Target, the C-terminal sensor domain-containing protein of the DeoR-like transcriptional repressor type from Inconstantimicrobium porci: MADELSYHDNIDVYVLGGKMRCRGVCDDMMTLRQLEAMRFDKGFLTGYGVSSEYGLSNTSINTAALHKTVIENSISSVVLVPSYKIGRTGFSVVDEIEKISILITNKDADKLEIKKIKDKGIKVILV

Starting design, a 63-residue minibinder: MFNIYPVRGGEIFADEELFLKALAKRTKKILQAIEDDDEEKFAELLIQTFLELKKLIKEKESS

The two are predicted to dock like this:
Amino acid sequence: MADELSYHDNIDVYVLGGKMRCRGVCDDMMTLRQLEAMRFDKGFLTGYGVSSEYGLSNTSINTAALHKTVIENSISSVVLVPSYKIGRTGFSVVDEIEKISILITNKDADKLEIKKIKDKGIKVILV
Amino acid sequence: MFNIYPVRGGEIFADEELFLKALAKRTKKILQAIEDDDEEKFAELLIQTFLELKKLIKEKESS
């Protein structure tokens, strides 16, 4: 029992750039330098656009840098975007599509773009 | 609003199938929270996923 309960104390969810009320596990805002020194089990991200050719992208250079660091310092990454963002690209590339472990989007996403993403080995979940 | 959550969870993520099962219950709601730009709801749904995952792992070990 004691060993099983210790897992509750080892979950850290970090929030970048804002205050977040969390149920006992949310921490303070992090800087890029701090993130570069850390390693994570999973990263959960959304973005401005996801495409096979350009990967995950955003509209802010600073946001893209933070997201790229989290992706590359996480063992796996889960990207969640509404379907209209599939095939869309923002000004600031976050990372190549191959760096993403799982893509989650709605069933009505562009089928050709989803096929291209799957062909690159990405696990895609349509809901 | 960053909509990014790096997570250190230790062994709760060791069983990918259980993780995906817990996440699947909430994916539609998470996508809706993202559409609504509701960062607090997105984080809340993720935390609920992790709490359920802890429960599922505990139940599996007790079986």

The site was a largely hydrophobic surface built on the target's strands. The binder's strand, residues 3 to 8, ran between two of them, pairing with the target's Asp12 and Tyr14 on one side and the stretch from Asp41 to Thr46 on the other. The binder's first helix covered the target's Val78, Leu80, Ile104 and Val127, and its second reached the target's Ile11, Val13 and Phe44.

All structures and binding effects here were computed, not measured, and may be mistaken. Each mutant was built on, and compared with, the best design up to that point, which I call the template.

## Mutant 1: N3R

The N3R mutant was predicted to bind less avidly than the template, here the starting design. The binder's Asn3 had rested against the target's Thr46 and shared a main-chain hydrogen bond with it. Arginine lost that bond and only grazed the target's Phe44, Leu45, Thr46 and His67, suggesting that this end of the strand had loosened in this background. The change was dropped.

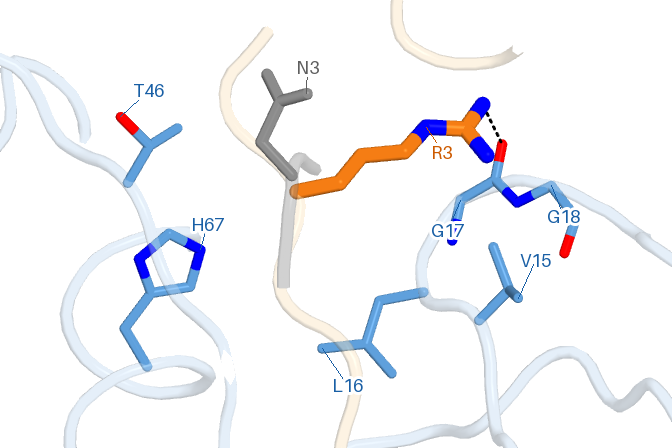
N3R, with the old side chain in gray, the new one in orange and target residues, including Val15, Thr46 and His67, in blue. Dashes in these pictures mark polar contacts in a single prediction; the text counts only contacts that most of the models share.

## Mutant 2: I12Y/F19D/Q48D

With I12Y/F19D/Q48D applied, predicted binding fell sharply, and the template stayed. The binder's Phe19 had lain against the target's Lys42, Phe44 and Val78, and its Ile12 against the target's Ile11, while its Gln48 had no stable partner. The mutant could not be placed reliably on the target. A carboxylate in the hydrophobic seat of Phe19 seemed the likeliest cause, though the changes were never separated.

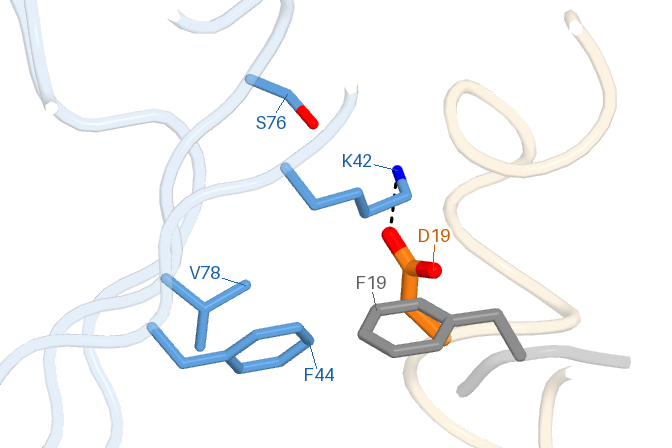
F19D beside the target's Lys42, Phe44, Ser76 and Val78.

## Mutant 3: F2Y/N3R/K54Q

When the binder took on F2Y/N3R/K54Q, its modelled engagement was impaired, and the set was discarded. The binder's Phe2 had touched the target's Leu16 and Gly17, with a backbone hydrogen bond to His67; tyrosine sat against the target's Thr46 instead. Binder residue 3 traded its Thr46 pairing for contact with the target's Val15, and residue 54 moved from the target's His8 to Ile11. Disturbed strand pairing may again have contributed.

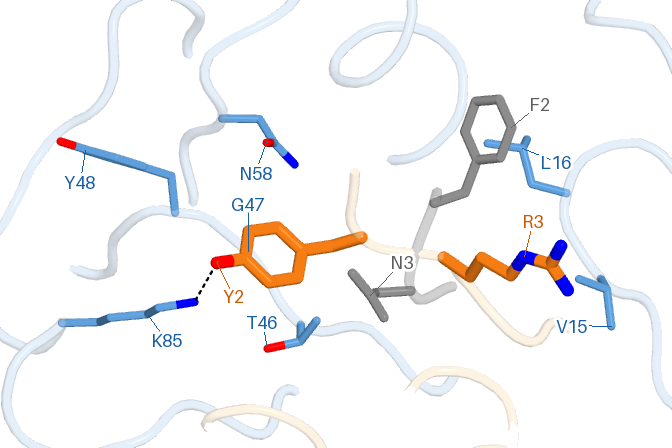
F2Y and N3R with target residues including Val15, Leu16 and Thr46.

## Mutant 4: P6E

The P6E mutant was expected to bind less avidly than the template and was not kept. The binder's Pro6 had paired with the backbone of the target's Tyr14 and nestled among Tyr14, Phe40 and Val70. Glutamate ended up near the like charge of the target's Asp41 in a shifted pose. The binder's Asn3 also lost its pairing, and its Ile4 left the target's Leu16 and Leu45. An acid apparently suited this apolar niche poorly enough to displace the strand.

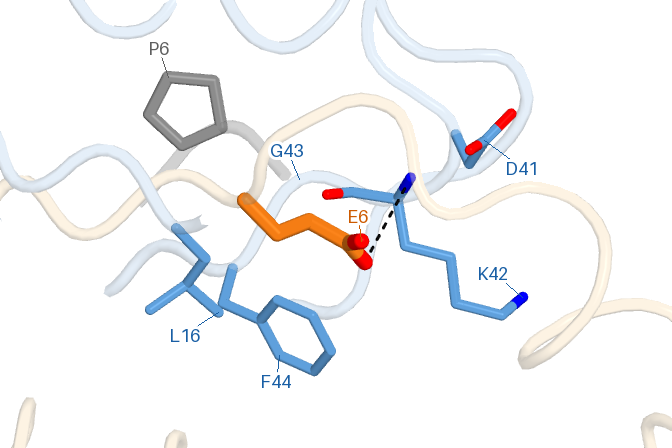
P6E near the target's Asp41, Lys42 and Phe44, with the old binder laid onto the new pose.

## Mutant 5: L31F

Applying L31F lowered computed binding, so leucine stayed. On the binder's first helix, Leu31 had contacted the target's Leu80, Val81 and Thr105. Phenylalanine kept these and added Ile104, Asn106 and Val127, but the binder's Thr27 and Lys28 lost hold of the target's Ile104 and Val127, respectively. The binder's Glu16 also switched its salt bridge from the target's Lys42 to Lys123. The larger ring probably won its contacts at the expense of the rest of the helix.

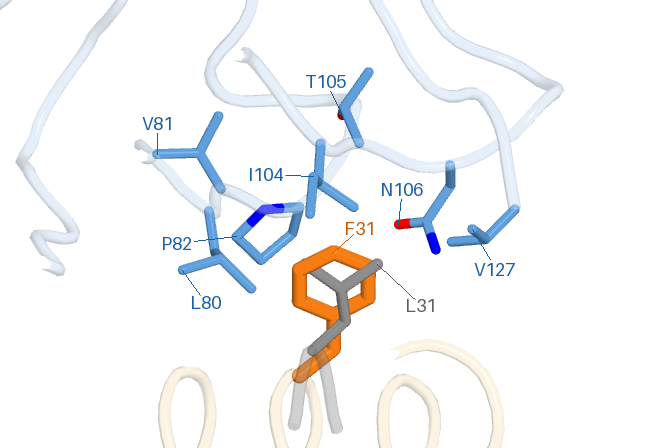
L31F among the target's Leu80, Val81, Ile104, Thr105 and Val127.

## Mutant 6: I4A

Once the binder carried I4A, its predicted engagement was enhanced, and this mutant became the template. In the binder's strand, Ile4 had touched the target's Leu16, Leu45, His67 and Val70. Alanine retained all but Val70, while the binder's Phe2 gained the target's Gly47 and Tyr48. Isoleucine normally favors strands more than alanine does, so I inferred a steric benefit, with the smaller side chain letting the neighboring N-terminal loop settle differently.

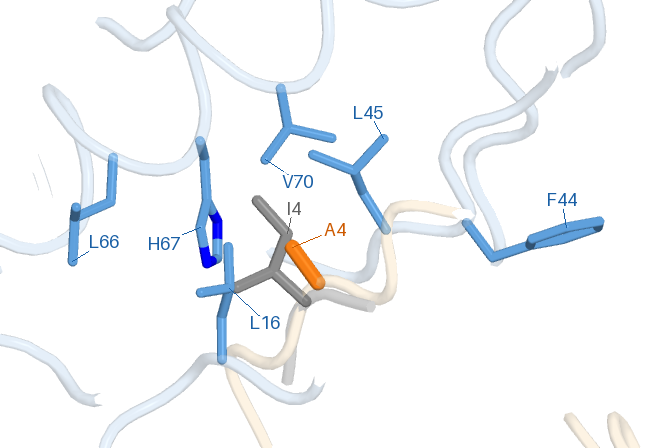
I4A with the target's Leu16, Leu45, His67 and Val70.

## Mutant 7: E16M

The E16M mutant was predicted to bind less avidly than the new template and was set aside. Glu16, on the binder's first helix, had formed a salt bridge with the target's Lys42. Methionine has similar reach but no charge, and it merely brushed that lysine. Loss of the ion pair was the simplest explanation.

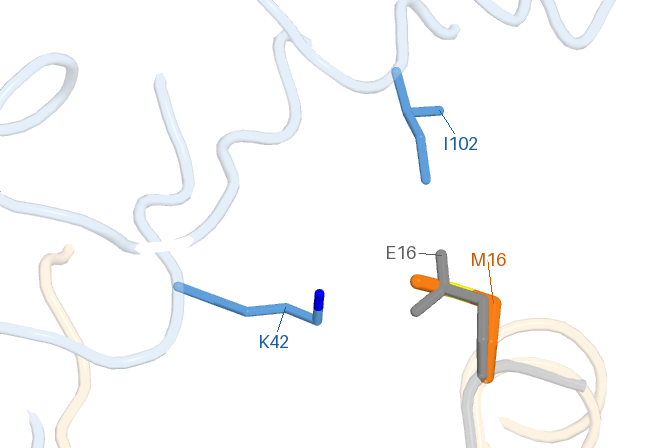
E16M beside the target's Lys42 and Ile102.

## Mutant 8: N3R with Ala4

With N3R applied to the I4A template, predicted binding stayed about flat, and the change was not adopted. This time the binder's Arg3 preserved asparagine's backbone hydrogen bonds to the target's Thr46 and also touched Gly17. The binder's Ala4 gained the target's Val70, while its Phe2 lost the bond to the target's His67. Arginine thus seemed tolerable where the strand pairing survived.

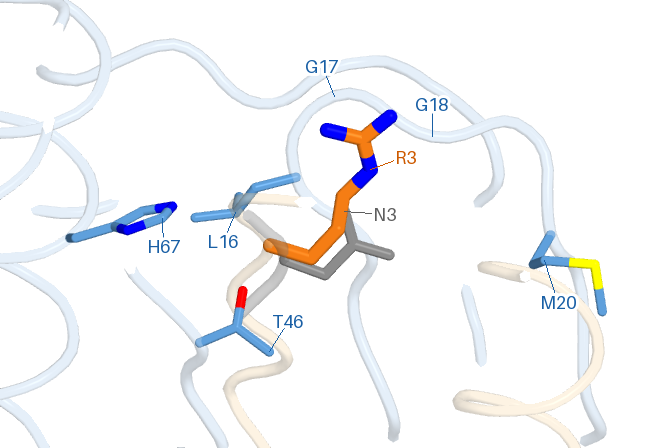
N3R with the target's Gly17, Thr46 and His67.

## Mutant 9: F2E/N3R/T27A

Taking on F2E/N3R/T27A enhanced the binder's modelled engagement, and all three changes joined I4A in the template. The binder's Phe2 had leaned on the target's Gly47, Tyr48 and Asn58, with backbone bonds to Thr46 and His67. Glutamate lay against the target's Gly47, Asn58 and Thr59, hydrogen bonding to the backbone of Thr59 and Ser60 and to the side chains of Thr59 and Thr63. Such a cluster of amides and hydroxyls is a natural home for a carboxylate.

The binder's Arg3 kept the Thr46 pairing, and its Ala27 held the target's Val127 but gave up Ile104. The binder's Leu31 gained the target's Pro82 and Asn106, and its Ala4 exchanged the target's Leu16 for Val70. The glutamate network was an attractive explanation, but neither F2E nor T27A was tested alone.

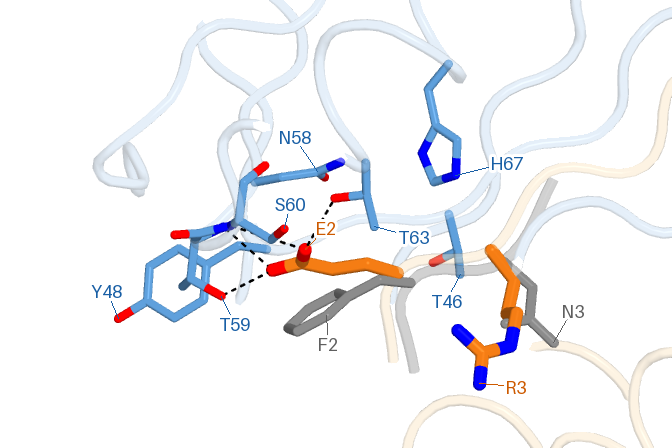
F2E and N3R with the target's Thr46, Asn58, Thr59, Ser60 and Thr63.

## Mutant 10: I34R/E35D/L51D

The I34R/E35D/L51D mutant was expected to bind far less avidly than the template and was rejected. The binder's Ile34 had covered the target's Thr46, Leu80 and Pro82, whereas arginine retained only Thr46. Shortening the binder's Glu35 left just a glancing contact with the target's Tyr84, and aspartate at binder position 51 abandoned the target's Leu5. Replacing apolar contacts with charges on both helices plausibly did the damage, though the shares could not be assigned.

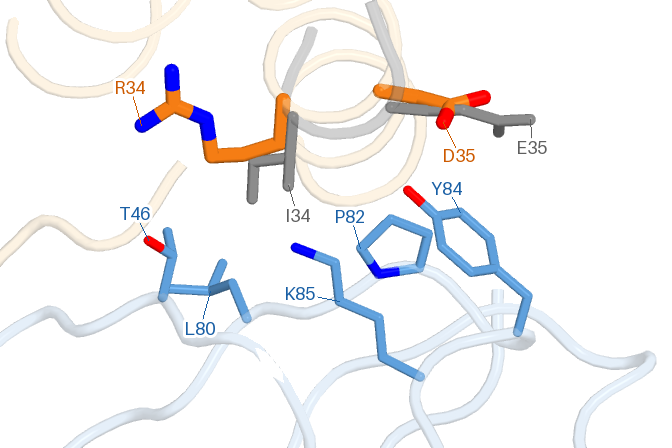
I34R and E35D with the target's Thr46, Leu80, Pro82 and Tyr84.

## Mutant 11: F13E

When F13E was applied, computed binding went down, and phenylalanine was retained. In the loop after the binder's strand, Phe13 had rested on the target's Asp41 and Lys42. Glutamate still touched both, adding a salt bridge to Lys42, a hydrogen bond to Ser76 and contact with Ile75. New backbone pairing appeared elsewhere, but the binder's Glu2, Gly10 and Ile12 lost their respective links to the target's Ser60, Asp41 and Ile11. This mixed exchange did not clearly explain the decline; the new polar bonds may not have repaid the cost of desolvating a charge.

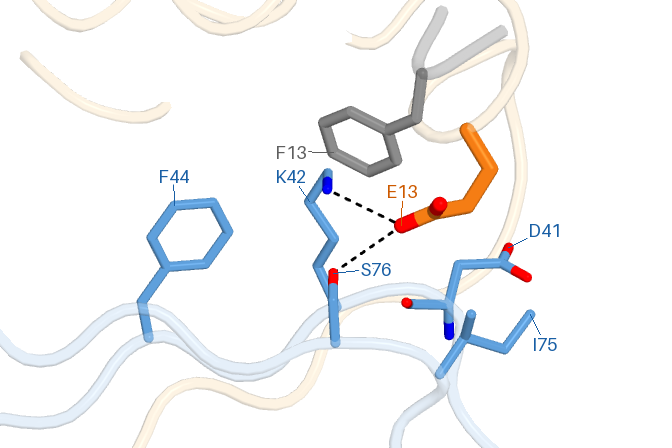
F13E beside the target's Asp41, Lys42, Ile75 and Ser76.

## Mutant 12: R8K

With R8K in the binder, predicted engagement was preserved, and the template stood. Arg8, ending the binder's strand, had paired with the backbone of the target's Asp12 and lain against Tyr14 and Phe40. Lysine only skimmed the target's Ile11, Arg39 and Asp41. The contacts did not explain why so little was lost overall.

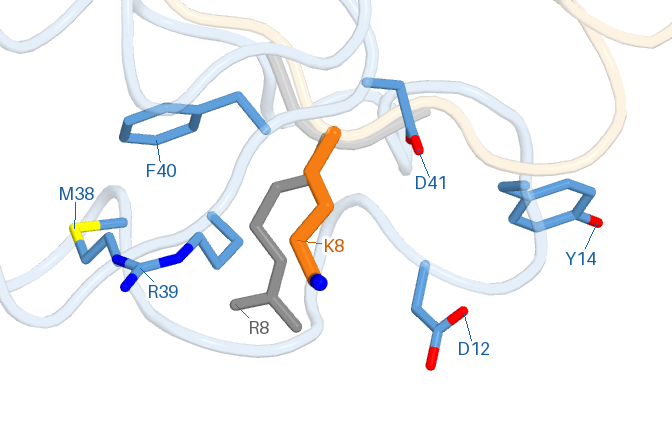
R8K with the target's Asp12, Tyr14, Arg39 and Phe40.

## Mutant 13: E44D

The E44D mutant was predicted to bind about as well as the template and was not carried forward. Glu44, on the binder's second helix, had scarcely reached the target's Met1, and the shorter aspartate found no lasting partner. The binder's Ile47 and Leu51 both slipped off the target's Leu5, suggesting that this peripheral contact mattered little.

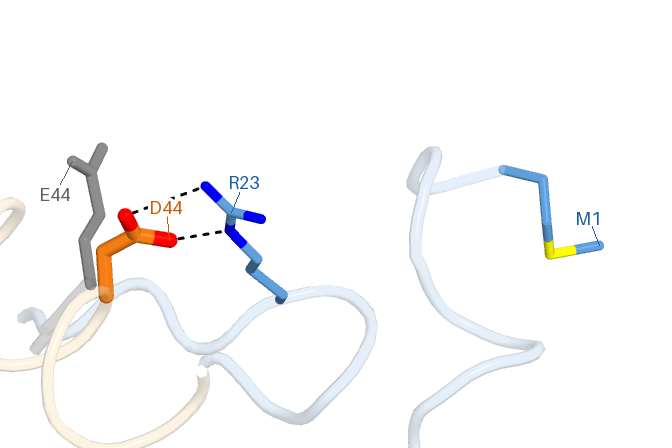
E44D with the target's Met1 and Arg23.

## Mutant 14: R8Q

Applying R8Q left modelled binding essentially flat, so arginine remained. Like the binder's Arg8, glutamine paired with the target's Asp12 and lay against Tyr14 and Phe40. It also hydrogen bonded to Tyr14 and the backbone of the target's Arg39, without evident benefit. A positive charge seemed dispensable here.

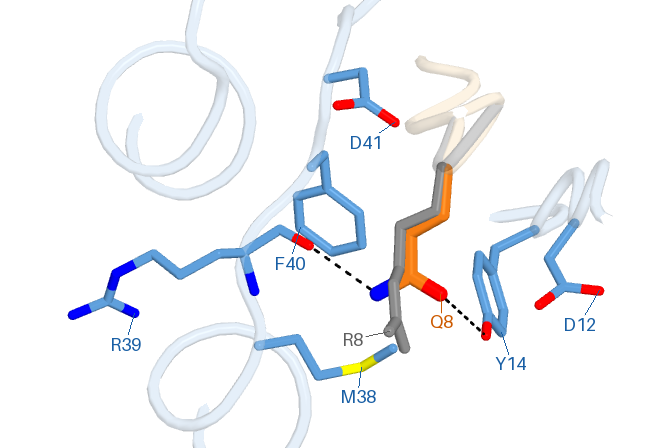
R8Q among the target's Asp12, Tyr14, Arg39 and Phe40.

## Mutant 15: R8K/A27T/F50Y

When the binder took on R8K/A27T/F50Y, its predicted engagement was severely impaired, and the changes were dropped. The binder's Lys8 kept the target's Asp12 and Phe40 but lost Tyr14, and its restored Thr27 regained the target's Ile104. The binder's Phe50 had sat on the target's Val13 and Phe44; tyrosine moved to His8, Asp9 and Ile11, hydrogen bonding to Asp9.

Since R8K alone had been neutral, suspicion fell on the other two. The hydroxyl may have drawn the ring off its hydrophobic seat, while A27T undid part of an earlier favorable set. Neither was isolated.

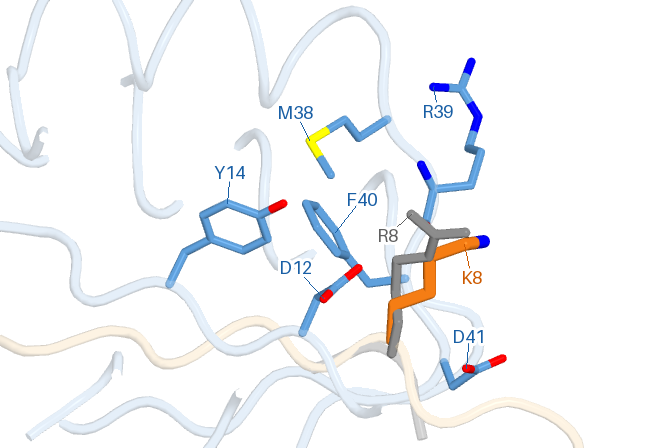
R8K beside the target's Asp12, Tyr14 and Phe40.

## Mutant 16: E39P

The E39P mutant was expected to bind about as avidly as the template, which was left unchanged. Glu39, on the binder's second helix, had only brushed the target's Lys19, and proline made an equally faint contact with Met20. The binder's Glu35 lost the target's Tyr84 at no apparent cost. Proline was probably tolerated because it lay near the start of the helix and at the rim of the interface.

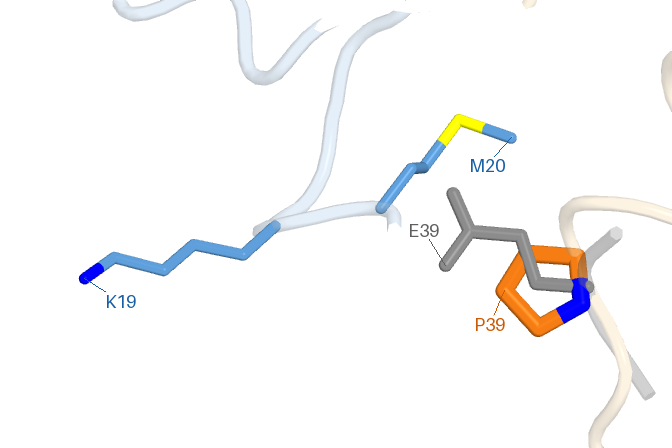
E39P near the target's Lys19 and Met20.

## The resulting design

The best design carried F2E/N3R/I4A/T27A and was predicted to bind far better than the start, with a confidently modelled interface.

Final sequence: MERAYPVRGGEIFADEELFLKALAKRAKKILQAIEDDDEEKFAELLIQTFLELKKLIKEKESS

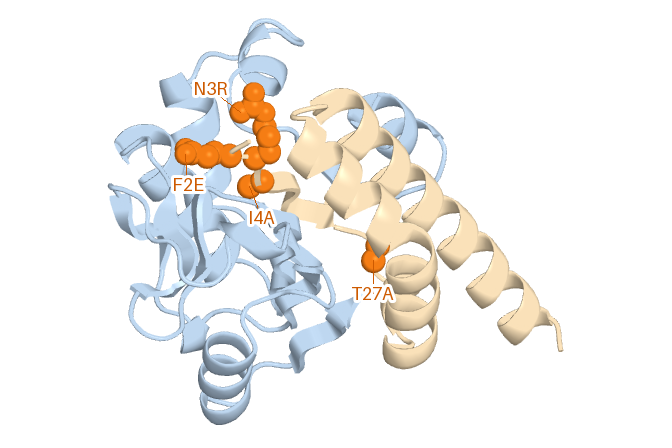
The final complex, with the target in pale blue, the binder in pale orange and side chains that differ from the start as orange spheres.

## What the target wanted

The predictions favored a binder strand, residues 3 to 8, paired on both sides with the target's backbone. Within it they preferred small alanine over isoleucine at position 4 and proline over an acid at position 6, with Val7 against the target's Val13 and Phe44. Binder position 3 accepted arginine when pairing with the target's Thr46 held, and position 8 accepted arginine, lysine or glutamine. The best combination also placed glutamate at position 2, facing the target's Thr59, Ser60 and Thr63, and alanine at position 27.

Beyond the strand, the predictions favored hydrophobic side chains of fitting size: the binder's Phe19 and Phe50 around the target's Phe44, and its Leu31 and Ile34 over the target's Leu80, although the evidence at 19, 34 and 50 came from combined changes. The target's Lys42 was best served by an acid at binder position 16 and phenylalanine at 13, while rim positions 39 and 44 tolerated the changes tried. The things to avoid were charges at binder positions 6 and 13, extra bulk at 31, loss of the acid at 16 and, probably, polar groups at 19, 34 and 50.